Researcher: The target is a NIPSNAP domain-containing protein from Thermobacillus.

Target sequence: MFICFAEYRIAEENRERYLELMARLRPSYPMVYLYEGTDQPGLFVEVWEAGTREEAERLRAMRLAPDSPWNPVNRLASGTVRMWMFHSV

Starting nanobody sequence: QVQLVESGGGLVQAGGSLRLSCAVSGRSASEYMMGWFRQAPGKEREFVAGIAGRPGRTYVADSAKGRFTISRDNAKNSVYLQMDSLKPEDTALYYCAAIPLANAYGYRNAEAYDYWGQGTQVTVSS

This is the structural model for those sequences.
């Protein structure tokens, strides 16, 4: 199993818009899990699951593409959204 | 390649229960969005339930909510559809299907799935 991991902050004034956007996006993306820092309000983590490395690379490329359906999330985040890949051990 | 084999279909009275099984071989079922679809005569295949990823998030069509439960046994590499409170309208050929998680954007749409079992018939009598 492989994952793509993204971590970013959402300012409090953008929180409601962010959660509404995620509620619209997530139903179409069953491979995505969303978390907020238990002790760090406003810090969000996306975990994207894939079966192979090539599939994970494709997900990362799609998530970060300029025309991605997820691009509005990037505009709400503080700073640049980056994604890293990990595999199970 | 992944291969899918359904079992557990049969004839049951309305109000009864059946448990369908999908044996998965070749790859781990957890690498896929696993779905159950059904097709009644003269109708298109429709999504019934799905399970994805780890720990295994589940999705159930509105027509089956509260009555059908999907589950996965990773040790047996198998997916199950528990069907309770069956109605004559549930009569159909039931298929197990799989799509790689990375391609699961349209998981409610039969055309999105790459791998299919041969199907198992469920018949619910009045």
């Amino acid at each position: 199993m492989f994952i793509c991991f993204a971590e970013y902050r959402i300012a409090e004034e953008n929180r409601e818009r962010y959660l509404e956007l995620m509620a619209r996006l997530r139903p179409s993306y069953p491979m995505v899990y969303l978390y907020e820092g238990t002790d760090q309000p406003g810090l969000f983590v996306e975990v994207w699951e894939a079966g192979t490395r090539e599939e994970a690379e494709r997900l990362r490329a799609m998530r970060l593409a300029p025309d991605s359906p997820w691009n509005p999330v990037n505009r709400l985040a503080s700073g640049t959204v980056r994604m890293w890949m990990f595999h199970s051990v | 390649q992944v291969q899918l084999v359904e079992s557990g279909g049969g004839l049951v009275q309305a109000g009864g229960s059946l448990r369908l099984s999908c044996a998965v071989s070749g790859r781990s079922a957890s690498e896929y969005m696993m779905g159950w679809f059904r097709q009644a005569p003269g109708k298109e295949r429709e999504f019934v339930a799905g399970i994805a990823g780890r720990p295994g998030r589940t999705y159930v069509a509105d027509s089956a909510k509260g009555r059908f439960t999907i589950s996965r046994d990773n040790a047996k590499n198998s997916v199950y559809l528990q069907m309770d409170s069956l109605k004559p309208e549930d009569t159909a050929l039931y298929y197990c299907a799989a799509i790689p998680l990375a391609n699961a954007y349209g998981y409610r749409n039969a055309e999105a799935y790459d791998y299919w079992g041969q199907g198992t018939q469920v018949t619910v009598s009045s």

Modeller: All structures and outcomes here are computed, so the verdicts reflect predictions rather than measured affinities.

Researcher: Numbering sequentially along each chain, the first design combines p.Arg27Asn in CDR1, p.Gly53Asn in CDR2 and p.Tyr107Met in CDR3. How does it fare?

Modeller: It ranks about the same, so the starting nanobody remains the working design. Asn53 hydrogen-bonds to the target's Tyr33 and Glu49, which glycine only grazed, but neighbouring Ala52 and Arg54 lose their backbone hydrogen bonds to those residues. Arg54 forms a salt bridge with Glu49 instead. Position 27 loses its faint contact, and Met107 keeps tyrosine's contact with target Pro30. Gains and losses may cancel.

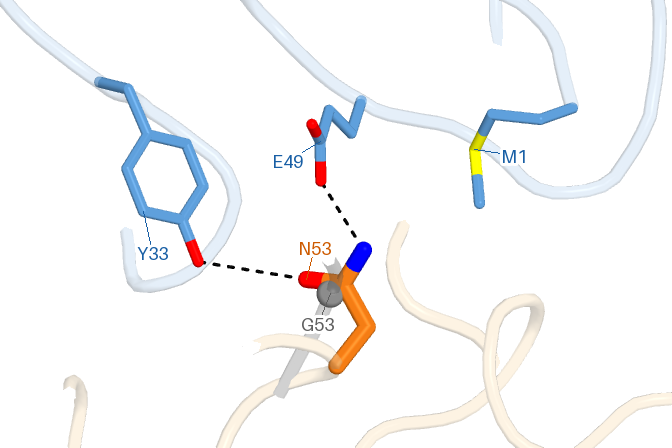
Binder p.Gly53Asn near target Met1, Tyr33 and Glu49, with old side chains gray, new ones orange and target residues blue. Each close-up shows one of several predicted models, with close polar atoms joined by dashes; a bond that most other predictions lack is treated as absent in the text.

Researcher: What about p.Pro100Gly, p.Leu101Val and p.Asn103Thr in CDR3?

Modeller: The predicted effect is negative, and no reliable pose emerges. Leu101 originally rests against the target's Met31 and Glu49, Asn103 hydrogen-bonds to its Arg58, and Pro100 skims its Glu55. Shorter side chains might not reach, and glycine could loosen the loop, but these effects can't be separated.

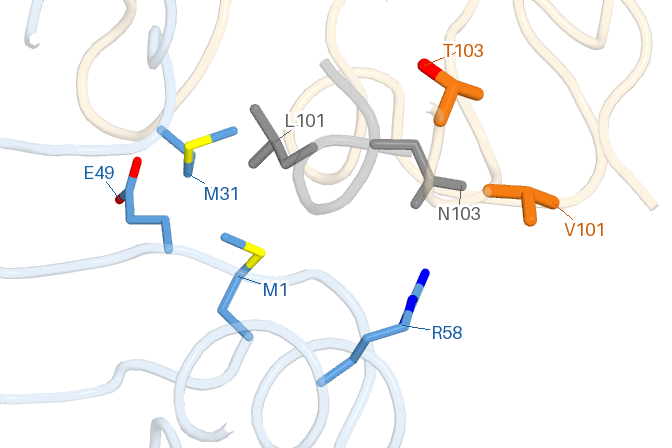
Binder p.Leu101Val and p.Asn103Thr, laid onto the earlier pose, with target Met1, Met31, Glu49 and Arg58.

Researcher: And p.Pro100His alone?

Modeller: It ranks worse, again without a dependable pose. Since proline hardly contacts target Glu55, its value may lie in constraining the CDR3 backbone.

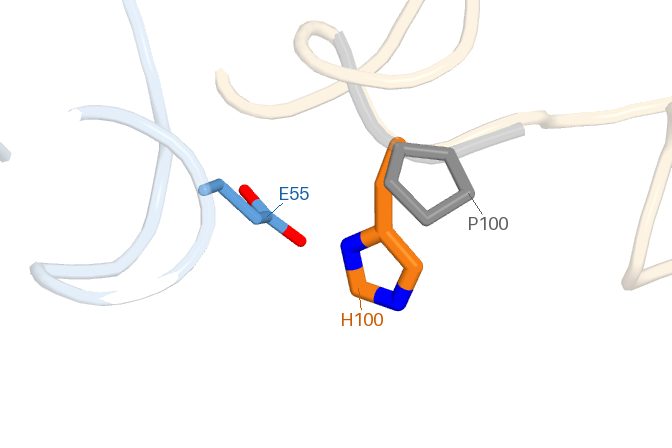
Binder p.Pro100His beside target Glu55.

Researcher: Next come p.Met33Leu in CDR1, with p.Ala52Leu and p.Arg57Lys in CDR2.

Modeller: That design underperforms in silico and can't be placed confidently. In the working design, Met33 lies against target Pro30, and Ala52 has its backbone hydrogen bond to target Tyr33. Arg57 leans on that tyrosine and hydrogen-bonds to the target's Val32 backbone, despite the like charge of target Arg26 nearby. Lysine keeps the charge but lacks arginine's flat, versatile tip, though any of these mutations could be responsible.

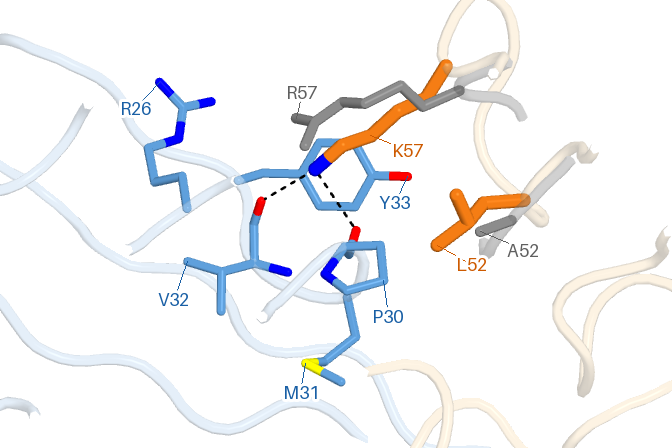
Binder p.Arg57Lys and p.Ala52Leu with target Arg26, Pro30, Met31, Val32 and Tyr33.

Researcher: What does p.Pro55Val do in CDR2?

Modeller: It is predicted to bind better and becomes the working design. Valine sits against the target's Tyr33 as proline did, while binder Ala52 loses its backbone hydrogen bond there. The contacts don't explain the gain; perhaps valine frees the backbone while preserving a nonpolar surface against the ring.

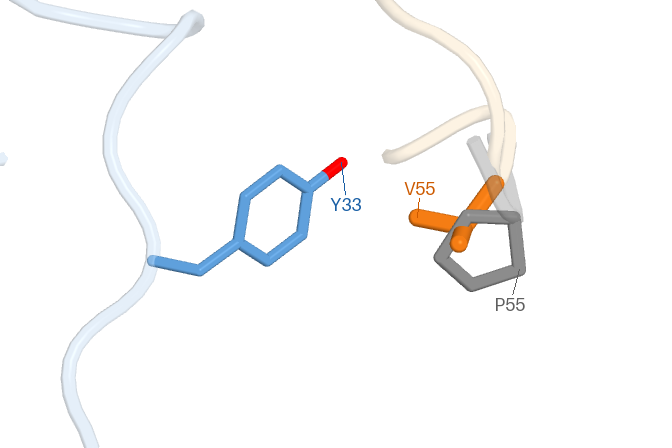
Binder p.Pro55Val beside target Tyr33.

Researcher: On that background, how about p.Tyr32Leu in CDR1, plus p.Ala52Gly and p.Arg54Gln in CDR2?

Modeller: The combination is superior by the score, and all three carry forward. Gln54 keeps arginine's backbone hydrogen bond to target Glu49 and adds close contact with that residue and target Met1. Binder position 32 has no steady contact before or after, and position 52 stays marginal. CDR3 gives up some contacts, including Leu101's with target Glu49. Glutamine's snugger fit may help, but it isn't tested alone.

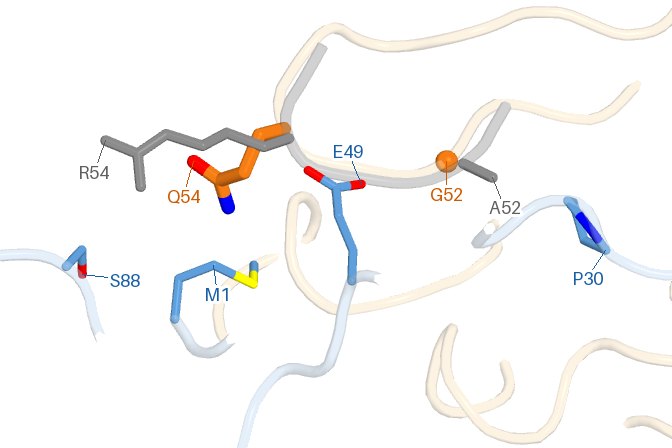
Binder p.Arg54Gln and p.Ala52Gly with target Met1, Pro30, Glu49 and Ser88.

Researcher: Then p.Gly52Leu in CDR2, with p.Leu101Glu and p.Ala104Arg in CDR3?

Modeller: This ranks far worse, with no trustworthy pose. Gly52 and Ala104 only brush the target, near its Tyr33 and Pro30 respectively, and bulkier replacements may not fit. Glu101 would put a negative charge where leucine meets target Met31, near the acidic Glu49. Each is a plausible cause.

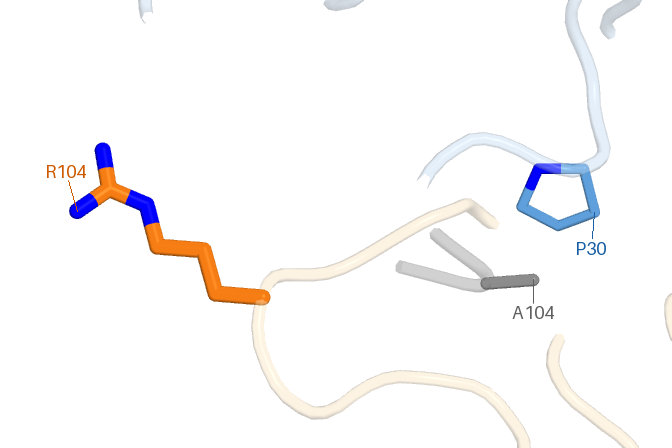
Binder p.Ala104Arg, laid onto the earlier pose, beside target Pro30.

Researcher: What happens with p.Tyr107Met by itself?

Modeller: It is inferior by the score. Methionine still touches target Pro30, but aromatic rings stack well against proline, and a flexible chain probably covers it less effectively. The first design's other mutations may have masked this cost.

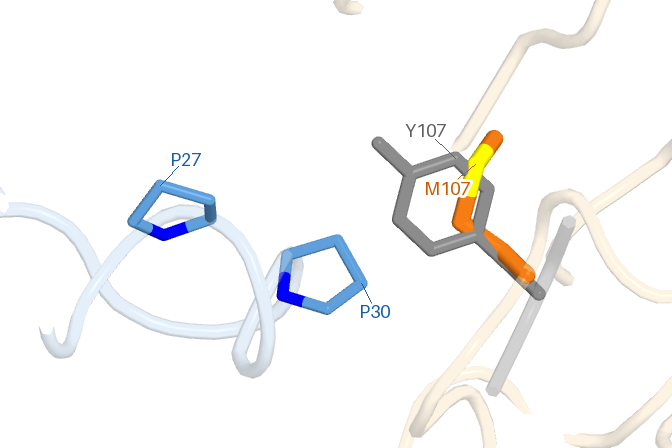
Binder p.Tyr107Met with target Pro27 and Pro30.

Researcher: And p.Ala104Ser in CDR3?

Modeller: The ranking is essentially unchanged, so alanine stays. Both residues lightly brush the target's Ser28, Pro30 and Met31, and binder Gln54 loses its packing against target Glu49. The small hydroxyl seems tolerated but finds no hydrogen-bond partner on the target.

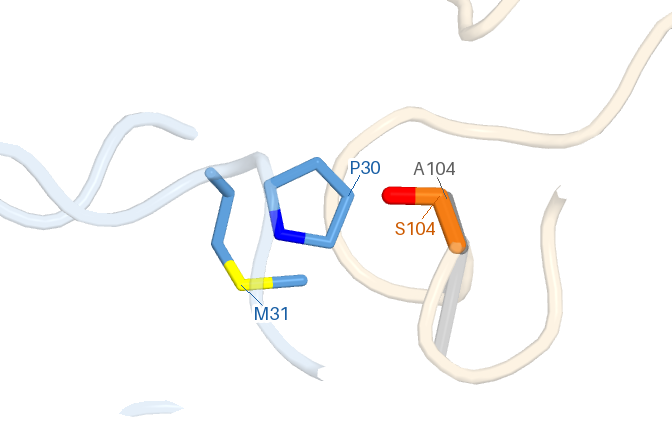
Binder p.Ala104Ser with target Pro30 and Met31.

Researcher: Back in CDR1, what about p.Arg27Gln?

Modeller: The predicted effect is strongly negative. Arg27 only grazed the target in the starting nanobody, but in the working design it forms a salt bridge with target Glu55. Neutral, shorter glutamine makes no lasting contact. That new role may explain why replacing arginine seemed harmless in the first design.

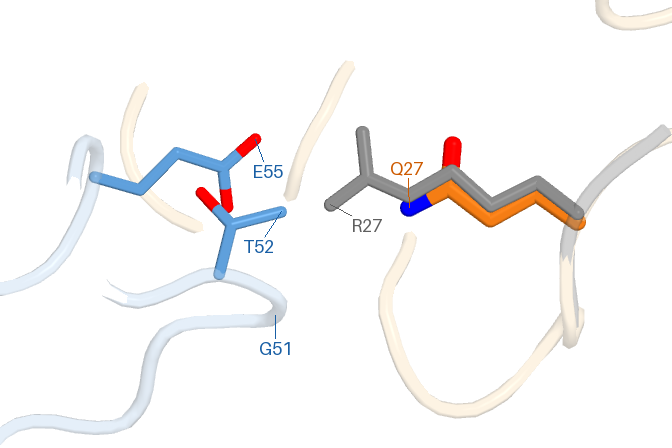
Binder p.Arg27Gln with target Gly51, Thr52 and Glu55.

Researcher: How does p.Tyr59Arg in CDR2 compare?

Modeller: It is predicted to bind worse. Tyr59 also lies against target Pro30, whereas arginine finds no steady partner. A charged, flexible side chain appears a poor substitute for a ring on this nonpolar surface.

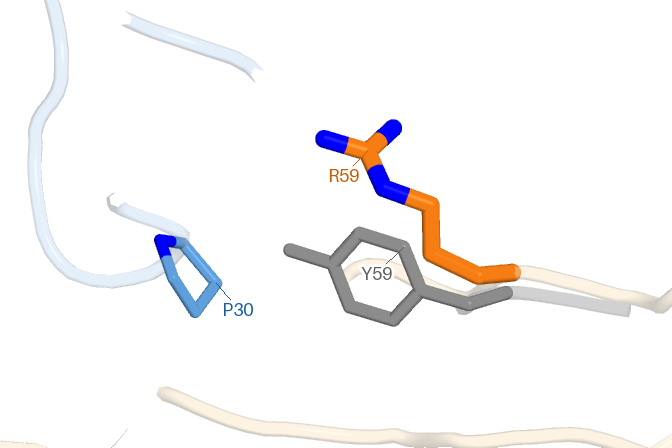
Binder p.Tyr59Arg beside target Pro30.

Researcher: And p.Tyr105Val in CDR3?

Modeller: It outperforms the working design in silico and replaces it. Tyrosine contacted the target's Tyr29 and Met31, and valine keeps only Tyr29. However, binder Leu101 now nestles against target Pro30 and regains Glu49. The smaller side chain may let the loop settle more closely.

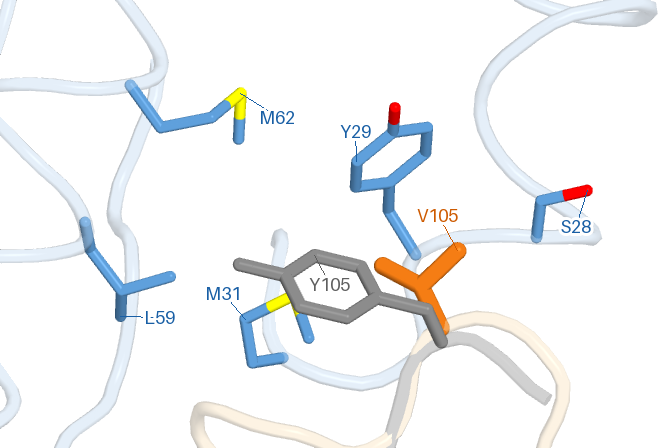
Binder p.Tyr105Val with target Ser28, Tyr29, Met31, Leu59 and Met62.

Researcher: What if p.Gln54Leu and p.Pro100Gly accompany the reversion p.Val105Tyr?

Modeller: The design is far inferior by the score, and its pose is uncertain. It replaces the glutamine that fits against target Met1 and Glu49, removes the proline beside target Glu55, and undoes the favorable valine at target Tyr29. Every design lacking Pro100 fares poorly, although its share of this loss is unknown.

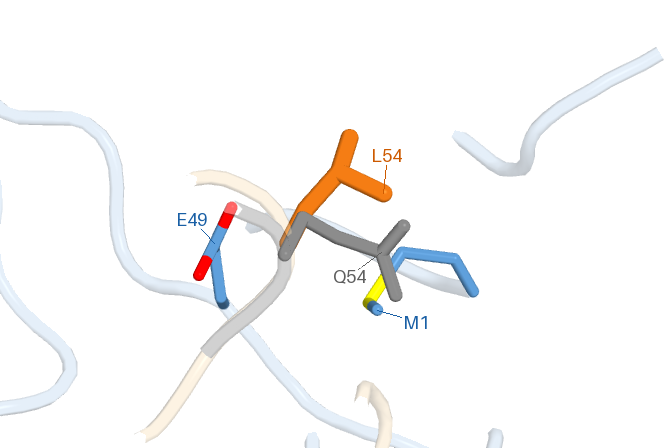
Binder p.Gln54Leu with target Met1 and Glu49.

Researcher: What does p.Arg27His give?

Modeller: It ranks worse. The salt bridge to target Glu55 disappears, and histidine, shorter and mostly uncharged, holds no stable contact. Binder Tyr107 gains a hydrogen bond to the target's Pro27 backbone, apparently too little to compensate. As with glutamine, the loss suggests a need for arginine's reach and charge.

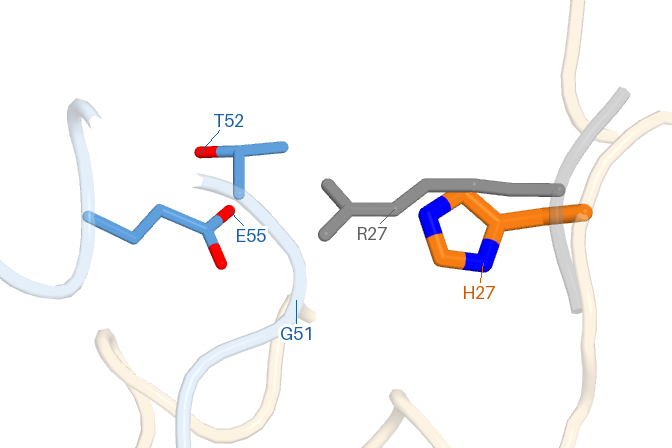
Binder p.Arg27His with target Gly51, Thr52 and Glu55.

Researcher: How about p.Ala102Phe in CDR3?

Modeller: It underperforms in silico. Alanine fits against Glu55 and Leu59 on a target helix, and phenylalanine also reaches target Arg58. But binder Asn103 loses its hydrogen bond to that arginine, while Gln54 and Leu101 lose their packing against target Glu49. The ring probably displaces more than it contributes.

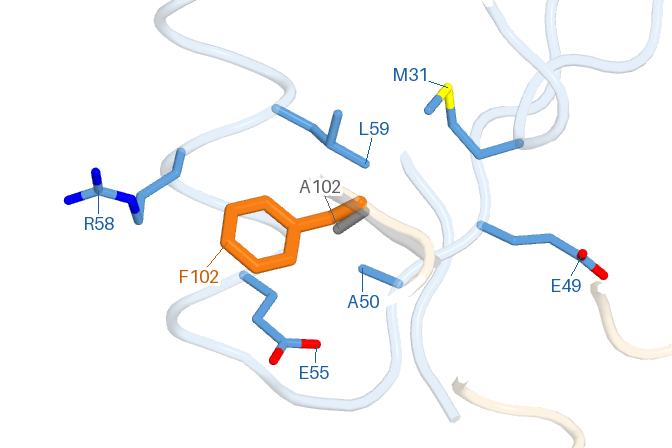
Binder p.Ala102Phe with target Met31, Glu49, Ala50, Glu55, Arg58 and Leu59.

Researcher: And p.Tyr107Ile?

Modeller: It is predicted to bind much worse. Isoleucine scarcely reaches target Pro30, binder Leu101 loses that proline too, and Gln54 no longer fits closely against target Glu49. Together with the methionine result, this suggests that being hydrophobic isn't enough here, and that tyrosine's reach and flat ring matter.

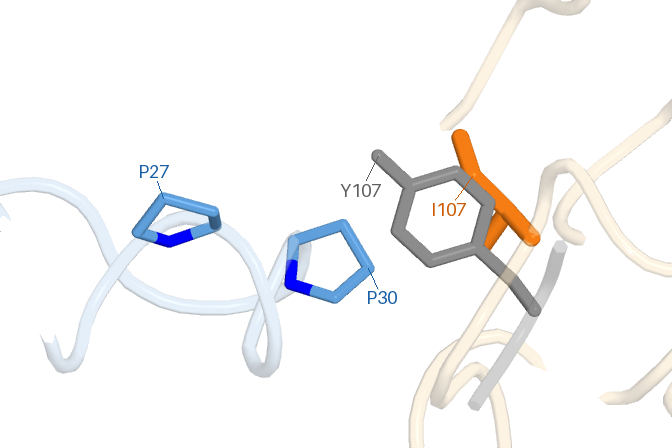
Binder p.Tyr107Ile with target Pro27 and Pro30.

Researcher: Which design is best overall?

Modeller: The one carrying p.Tyr32Leu, p.Ala52Gly, p.Arg54Gln, p.Pro55Val and p.Tyr105Val. It ranks far better than the starting nanobody, with a confidently predicted interface.

Its sequence: QVQLVESGGGLVQAGGSLRLSCAVSGRSASELMMGWFRQAPGKEREFVAGIGGQVGRTYVADSAKGRFTISRDNAKNSVYLQMDSLKPEDTALYYCAAIPLANAVGYRNAEAYDYWGQGTQVTVSS

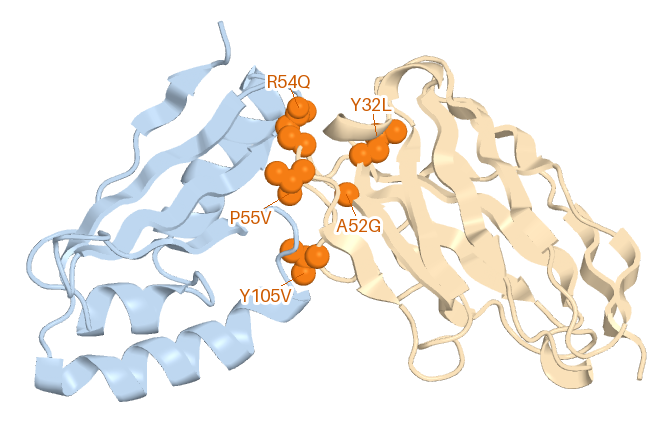
The whole final complex, with the target pale blue, the binder pale orange and side chains that differ from the start as orange spheres.

Researcher: So what does this target want from a binder?

Modeller: The predictions favor a nonpolar enclosure around the target's Pro30 loop, built from binder Met33, Tyr59, Leu101 and Tyr107. Tyrosine beats the alternatives tried at 59 and 107, whereas compact valine does better at 105, against target Tyr29.

Along the target's strands, they favor binder Val55 against Tyr33. The best design also has Arg57 bonding to the target's Val32 backbone and Gln54 against its Met1 and Glu49, though neither is tested alone. At the target's helix, they favor binder Arg27 pairing with Glu55, and a small Ala102 that leaves Asn103 free to hydrogen-bond to Arg58.

The changes to avoid, by these predictions, are removing the charge at binder position 27, replacing Pro100, losing the tyrosines that flank target Pro30 and adding bulk at 102. Large residues at 52 and 104, or an acid at 101, are also suspect, though that evidence comes only from combined mutations.